Designing a minibinder against a bacterial aromatic amino acid beta-eliminating lyase/threonine aldolase domain-containing protein

Target sequence: MLRKHGAEGLRNRLRRDLANAQWLKQQVDAEAHWERVAPVPLQTVCVRYHPPGMSTEQANQHMQNWVQRINESGKAYLTPAMLKQRWMVRVSIGSLLTEREDVTAVWELMKSEARR

Starting binder sequence: NPPFDAEKYQAEGERIVDEIAEGARELLASGKISKDDYDFAEEVLVLARKNFAELLSETDDNEAVEEALASMRRIGAILLAQ

All structures and binding effects described here come from computation, not measurement.

Step 1. What does Ala68Phe, in the binder's third helix, do?

Prediction: a gain, so it enters the parent sequence. Ala68 has no lasting contact, whereas Phe68 rests against Val40 and Pro41 in a target loop. The larger ring probably helps by reaching this nonpolar patch. Binder Glu58 also picks up a backbone hydrogen bond to target Lys84.

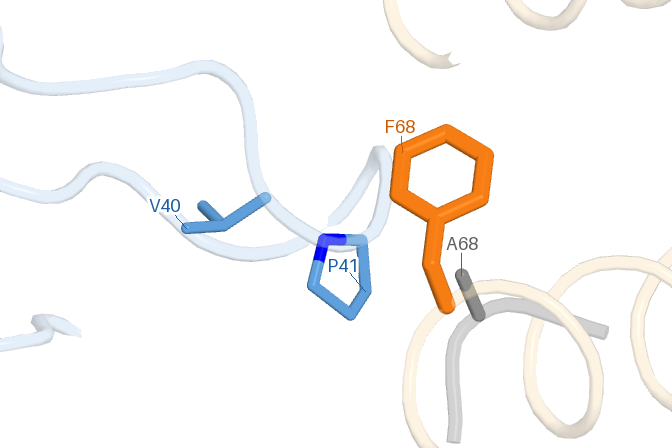
Ala68Phe beside target Val40 and Pro41, with the old side chain gray, the new one orange and target residues blue. The close-ups each come from a single predicted structure, whose polar contacts are dashed; the text goes by what most predictions agree on, which may be fewer bonds.

Step 2. How does Ile78Val, late in the third helix, compare with the parent sequence?

Prediction: about level, and Ile78 stays. Both residues lie against Leu10, Arg11 and Leu14 of a target helix and form a backbone hydrogen bond to Arg11. Isoleucine's extra carbon appears to add little.

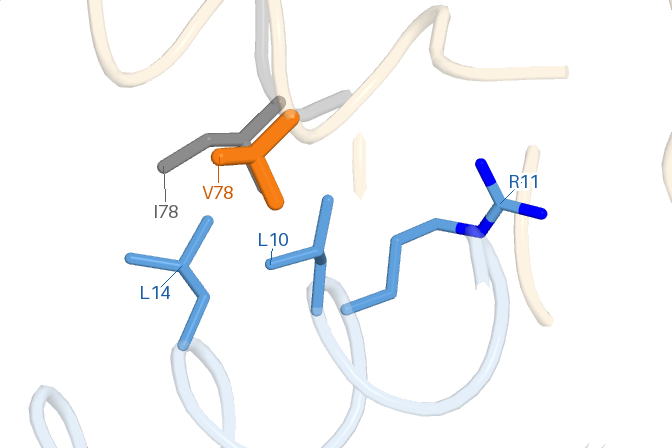
Ile78Val with target Leu10, Arg11 and Leu14.

Step 3. What follows from combining Asn51Gln and Leu55Glu, in the second helix, with Phe68Leu?

Prediction: a large loss, and none is kept. Gln51 retains the contact with target Leu42 and adds a hydrogen bond to the Val40 backbone, while Glu55 meets target Pro39 more fully than leucine does. Leu68, however, only grazes Val40 and Pro41. Losing the ring may matter, but these mutations cannot be judged separately.

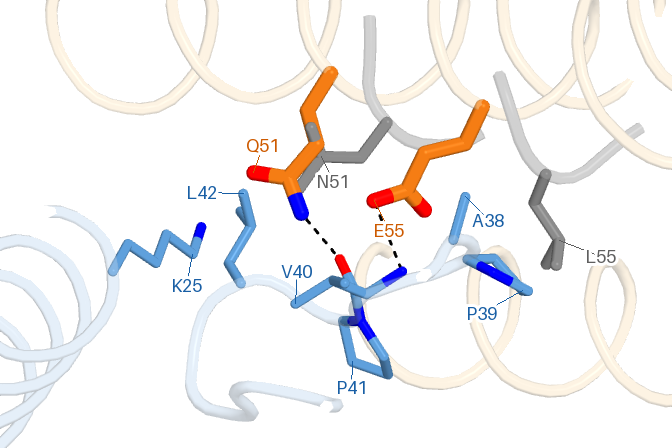
Asn51Gln and Leu55Glu near target Pro39, Val40 and Leu42.

Step 4. Does Ser57Tyr, in the second helix, make a difference?

Prediction: no appreciable change, so the parent sequence stands. Ser57 has no stable contact, and tyrosine merely brushes target Lys84. A ring here apparently finds too little surface to cover.

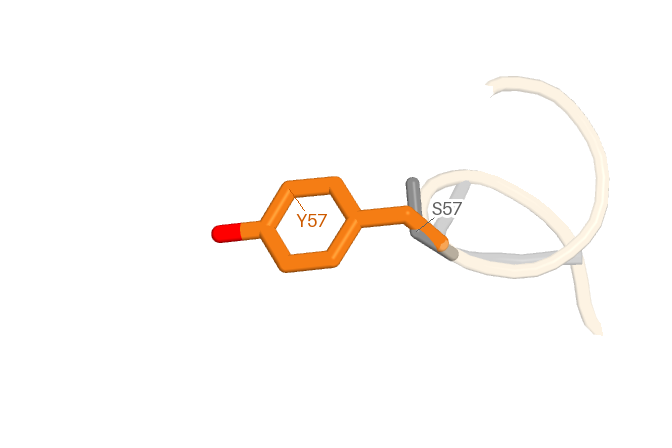
Ser57Tyr, with no target residue near enough to be drawn.

Step 5. What happens with Phe68Thr?

Prediction: a loss, and Phe68 is retained. Threonine still touches target Pro41 but no longer Val40. Binder Ala48 replaces Asn51 against target Leu42, and the Glu58 bond to target Lys84 disappears. As in step 1, the ring seems to cover this patch better than a small side chain.

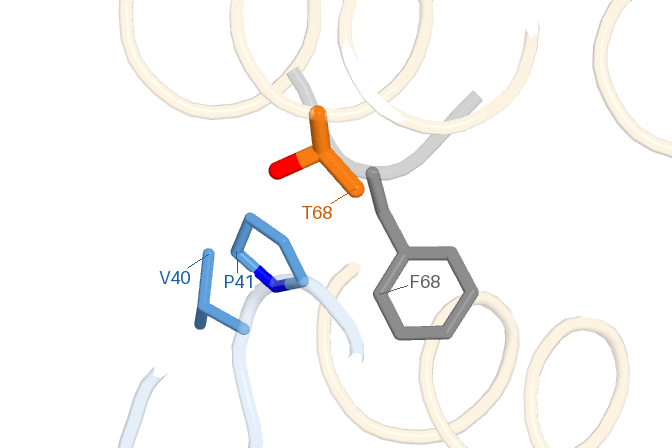
Phe68Thr beside target Val40 and Pro41.

Step 6. How do Phe40Ser, Glu58Gln and Ile78Thr fare together?

Prediction: the loss is large, and all are discarded. Binder Phe40, in the second helix, covers target Leu14, Arg15 and Leu18, while serine reaches only Arg15. Thr78 keeps its neighbours but loses the backbone bond to target Arg11, and Gln58 preserves the bond to target Lys84. Reduced nonpolar cover on the target helix is a plausible cause, though no mutation is isolated.

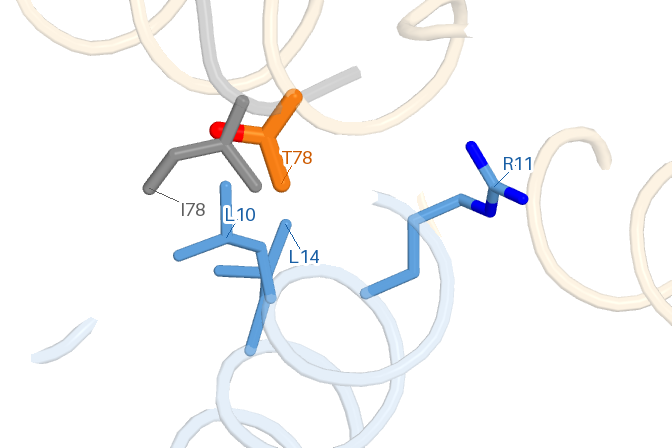
Ile78Thr with target Leu10, Arg11 and Leu14.

Step 7. What is the effect of Asn51Val?

Prediction: essentially neutral, leaving Asn51 in place. Either side chain sits against target Leu42, which suggests that the amide is dispensable. Elsewhere, binder Phe68 gains contact with Leu42 as Glu58 loses its bond to target Lys84.

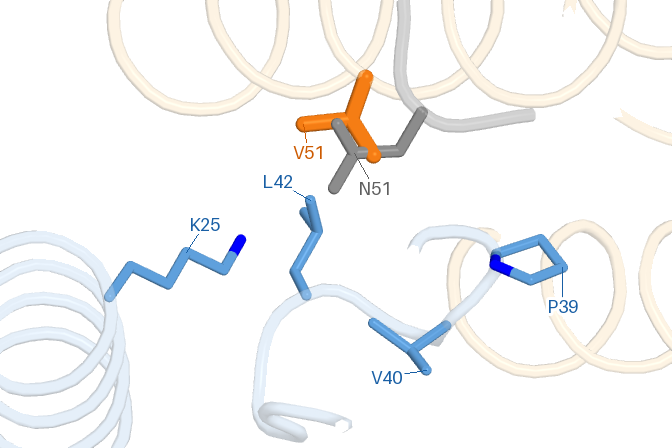
Asn51Val near target Pro39, Val40 and Leu42.

Step 8. What comes of Phe40Asn and Glu54Asn, in the second helix, together with Phe68Ile?

Prediction: a large loss, so the set is dropped. In the parent sequence, Phe40 covers target Leu14, Arg15 and Leu18, Glu54 meets Pro39, and Phe68 meets Val40 and Pro41. The variant cannot be placed reliably on the target, so its contacts are unknown. Removing both rings may weaken separate anchors at once.

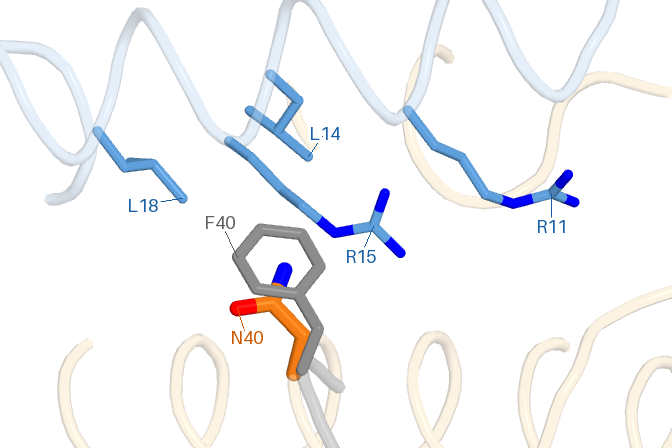
Phe40Asn with target Arg11, Leu14, Arg15 and Leu18.

Step 9. What does Ile75Asn, in the third helix, do?

Prediction: a gain, and Asn75 joins the parent sequence. Isoleucine lies against target Leu14 and Leu42. Asparagine keeps Leu14, gives up Leu42 and forms a hydrogen bond to target Gln43. A polar group probably suits this otherwise greasy spot because it has a partner within reach.

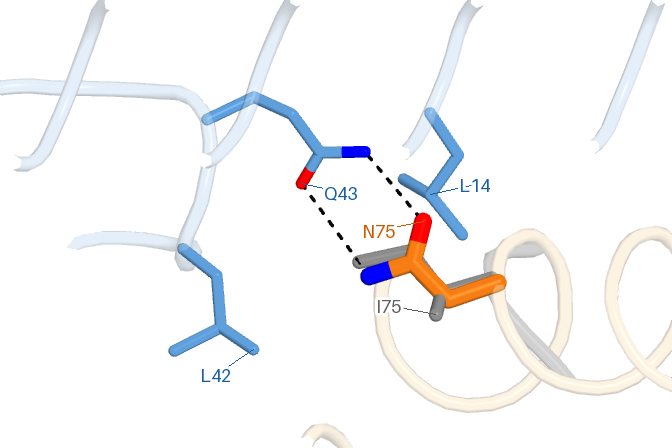
Ile75Asn among target Leu14, Leu42 and Gln43.

Step 10. How does the parent sequence respond to Asn51Ala and Ser57Glu with Ala64Phe, in the third helix?

Prediction: it gains, and all three are carried forward. Ala64 has no lasting contact, but Phe64 lies on the target's strands at Ala81, Met88 and Arg90, a surface that could suit a flat ring. Position 51 moves from target Leu42 to Val40, and Glu57 only skims target Lys84. Binder Lys50 now touches Val40 and Glu54 bonds to its backbone, while Phe68 leaves Val40 and Pro41. The new ring may drive the gain, but the credit belongs to the set.

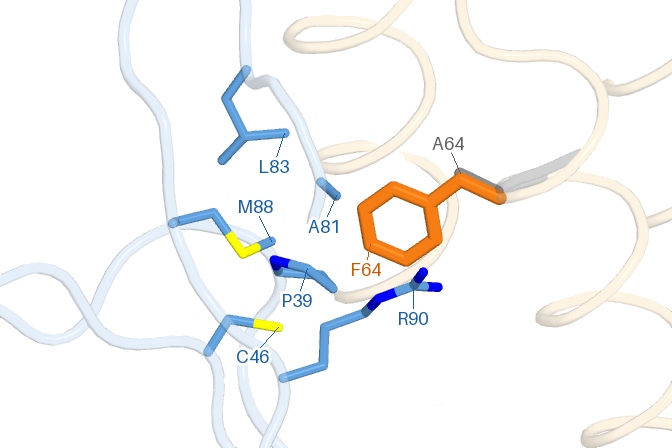
Ala64Phe near target Ala81, Met88 and Arg90, with the old binder laid onto the new pose.

Step 11. What about Thr59Ile, in the loop between the second and third helices?

Prediction: a large loss, so Thr59 stays. Threonine grazes target Met82 and Leu83, and isoleucine settles against Leu83. Other contacts appear too, but binder Lys50, Ala51 and Glu54 lose their interactions with target Val40. The closer local fit may come at the expense of the second helix's position.

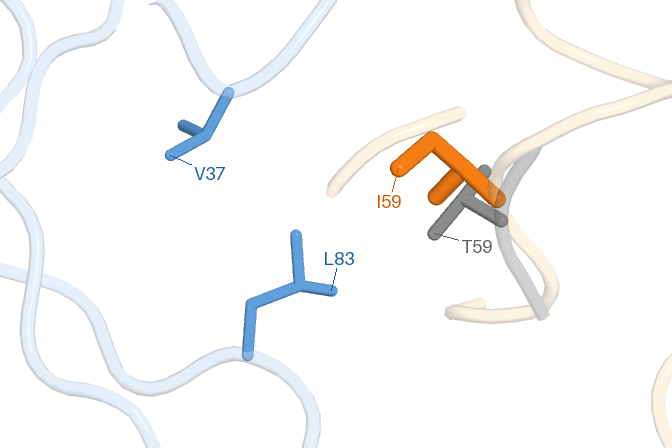
Thr59Ile near target Val37 and Leu83, with the old binder laid onto the new pose.

Step 12. How does Ile78Tyr compare?

Prediction: it brings a large loss and is set aside. Tyrosine still touches target Leu10 and Leu14 but loses both the packing and the backbone bond at Arg11. Binder Asp36 also loses its backbone bond to target Arg15. Since valine is tolerated in step 2, the likely problem is a ring too bulky for this site.

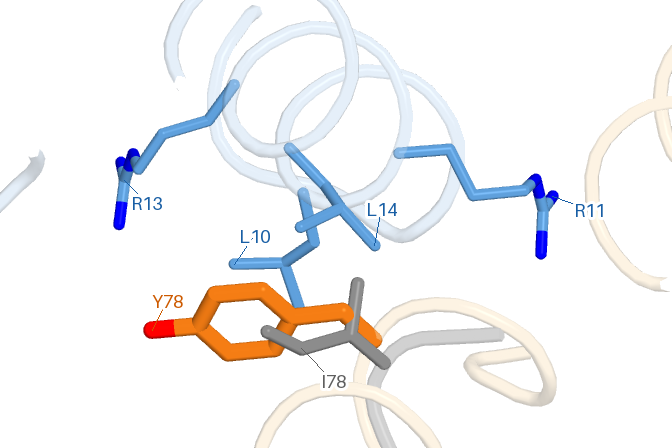
Ile78Tyr with target Leu10, Arg11, Arg13 and Leu14.

Step 13. What results from Gln82Pro, at the binder's C-terminus?

Prediction: a large loss, leaving the parent sequence unchanged. Glutamine lightly touches target Arg3 and Ala7, and proline only Ala7. Farther away, binder Lys50 and Glu54 let go of target Val40, and Leu55 of Pro39. Proline could constrain the tail's backbone, but the local contacts do not explain so large an effect.

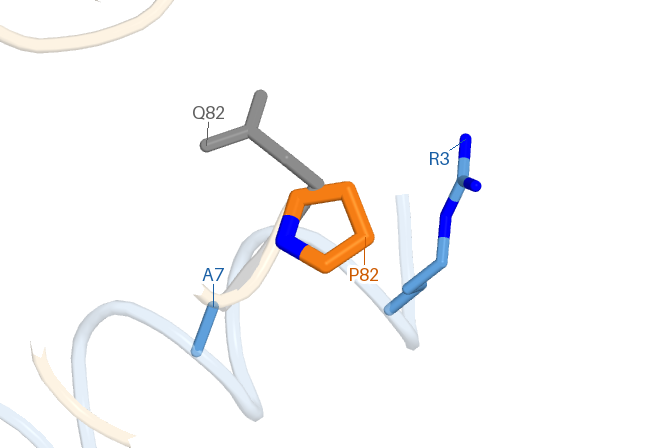
Gln82Pro near target Arg3 and Ala7.

Step 14. Does Val44Ser, in the second helix, alter the picture?

Prediction: a large loss, and Val44 is kept. Valine just reaches target Leu18 and Leu42, and serine only Leu18. Binder Leu47 comes away from Leu42, and Lys50 and Ala51 from target Val40. Although its own contacts are light, valine may help seat the helix in nonpolar surroundings that suit a hydroxyl poorly.

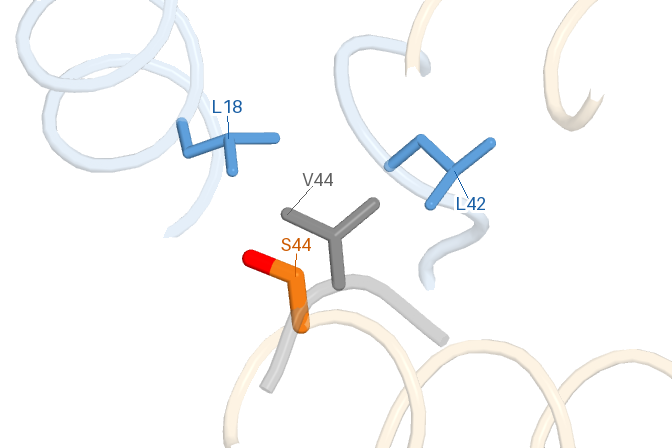
Val44Ser near target Leu18 and Leu42.

Step 15. What does Asn75Trp do?

Prediction: the parent sequence is preferred, as this is a large loss. Tryptophan contacts target Leu14 and Leu42, as isoleucine does, but forfeits the hydrogen bond to Gln43. Binder Lys50 and Glu54 also disengage from target Val40. Taken with step 9, this suggests that a compact polar partner matters more here than nonpolar bulk.

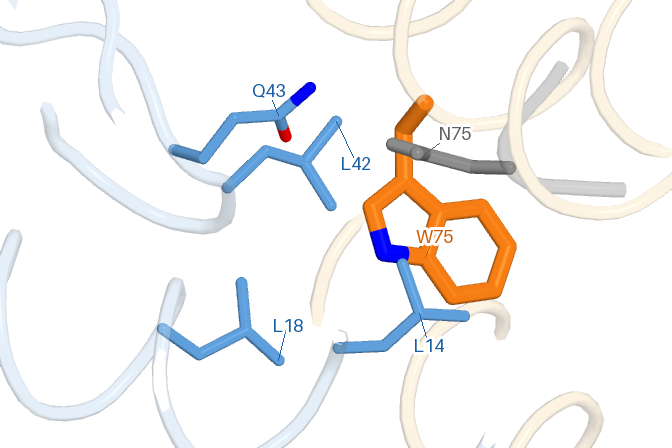
Asn75Trp among target Leu14, Leu18, Leu42 and Gln43.

Step 16. How does Glu58Leu, at the end of the second helix, fare?

Prediction: a large loss, so Glu58 remains. Both residues touch target Ala38, but the backbone-to-backbone hydrogen bond with target Lys84 disappears. Binder Leu47, Lys50 and Ala51 also lose contact with the target loop at Val40 and Leu42. Leucine has the same backbone groups, so it presumably acts by shifting the helix.

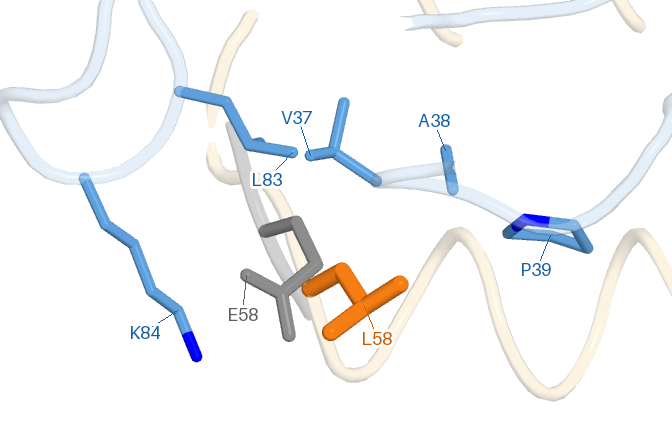
Glu58Leu near target Ala38, Pro39 and Lys84.

Step 17. What happens with Glu58Tyr?

Prediction: a large loss, and it is not adopted. Tyrosine extends the Ala38 contact to target Val37 and Pro39, bonds to the Val37 backbone and still has a backbone bond to Lys84. Yet binder Leu47, Lys50 and Ala51 detach just as with leucine. That shared disturbance seems a better explanation for both losses than the Lys84 bond alone.

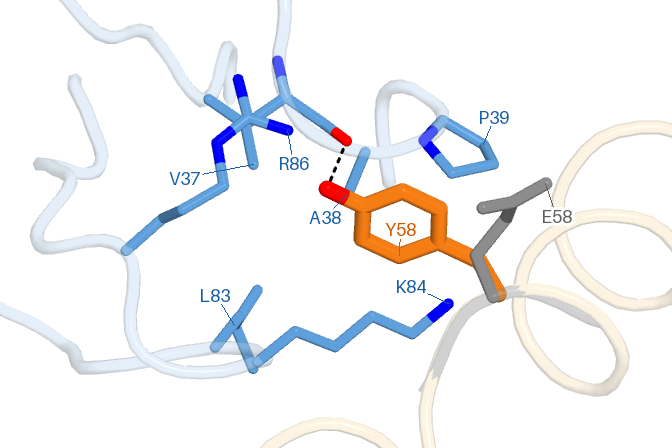
Glu58Tyr near target Val37, Ala38, Pro39 and Lys84, with the old binder laid onto the new pose.

The best design is the parent sequence from step 10, carrying Asn51Ala, Ser57Glu, Ala64Phe, Ala68Phe and Ile75Asn. It shows a large predicted gain over the start, with a confidently modelled interface.

Final binder sequence: NPPFDAEKYQAEGERIVDEIAEGARELLASGKISKDDYDFAEEVLVLARKAFAELLEETDDNEFVEEFLASMRRNGAILLAQ

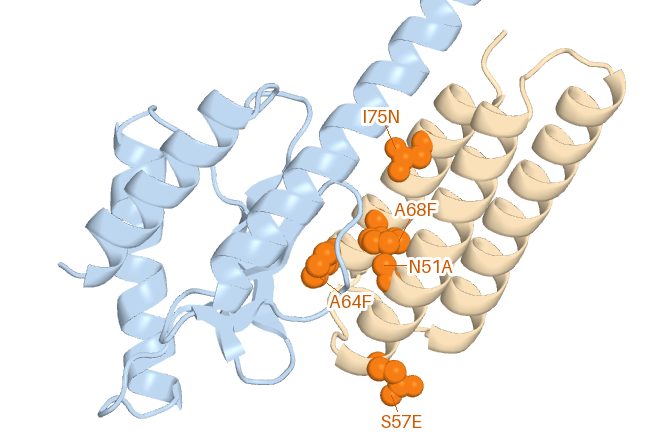
The final complex, with the target pale blue, the binder pale orange and side chains that differ from the start as orange spheres.

Along the target helices bearing Arg11, Leu14, Arg15 and Leu18, the predictions favor nonpolar cover from binder Phe40, Val44 and Leu79, with isoleucine or valine at 78. Binder Asp37 forms salt bridges with both arginines, while Asp36, Ile78, Leu79 and Ala81 supply backbone hydrogen bonds. At binder position 75, the preference is for asparagine, which pairs with target Gln43.

Along the target loop from Ala38 to Leu42, the favored design uses binder Leu47, Lys50, Ala51, Glu54, Leu55 and Glu58. On the target's strands, it places Phe64 against Ala81, Met88 and Arg90, with Glu67 pairing with that arginine. Phe64 and Ala51 are supported only as part of a set, and Phe68 helps early but lacks a steady contact in the final pose.

The predictions disfavor bulky rings at binder positions 75 and 78, serine at 44, leucine or tyrosine at 58, isoleucine at 59 and proline at 82. Small polar replacements for Phe40 also fare badly, though only in combinations. Added local contacts do not appear to compensate when the binder's second helix loses its hold around target Val40.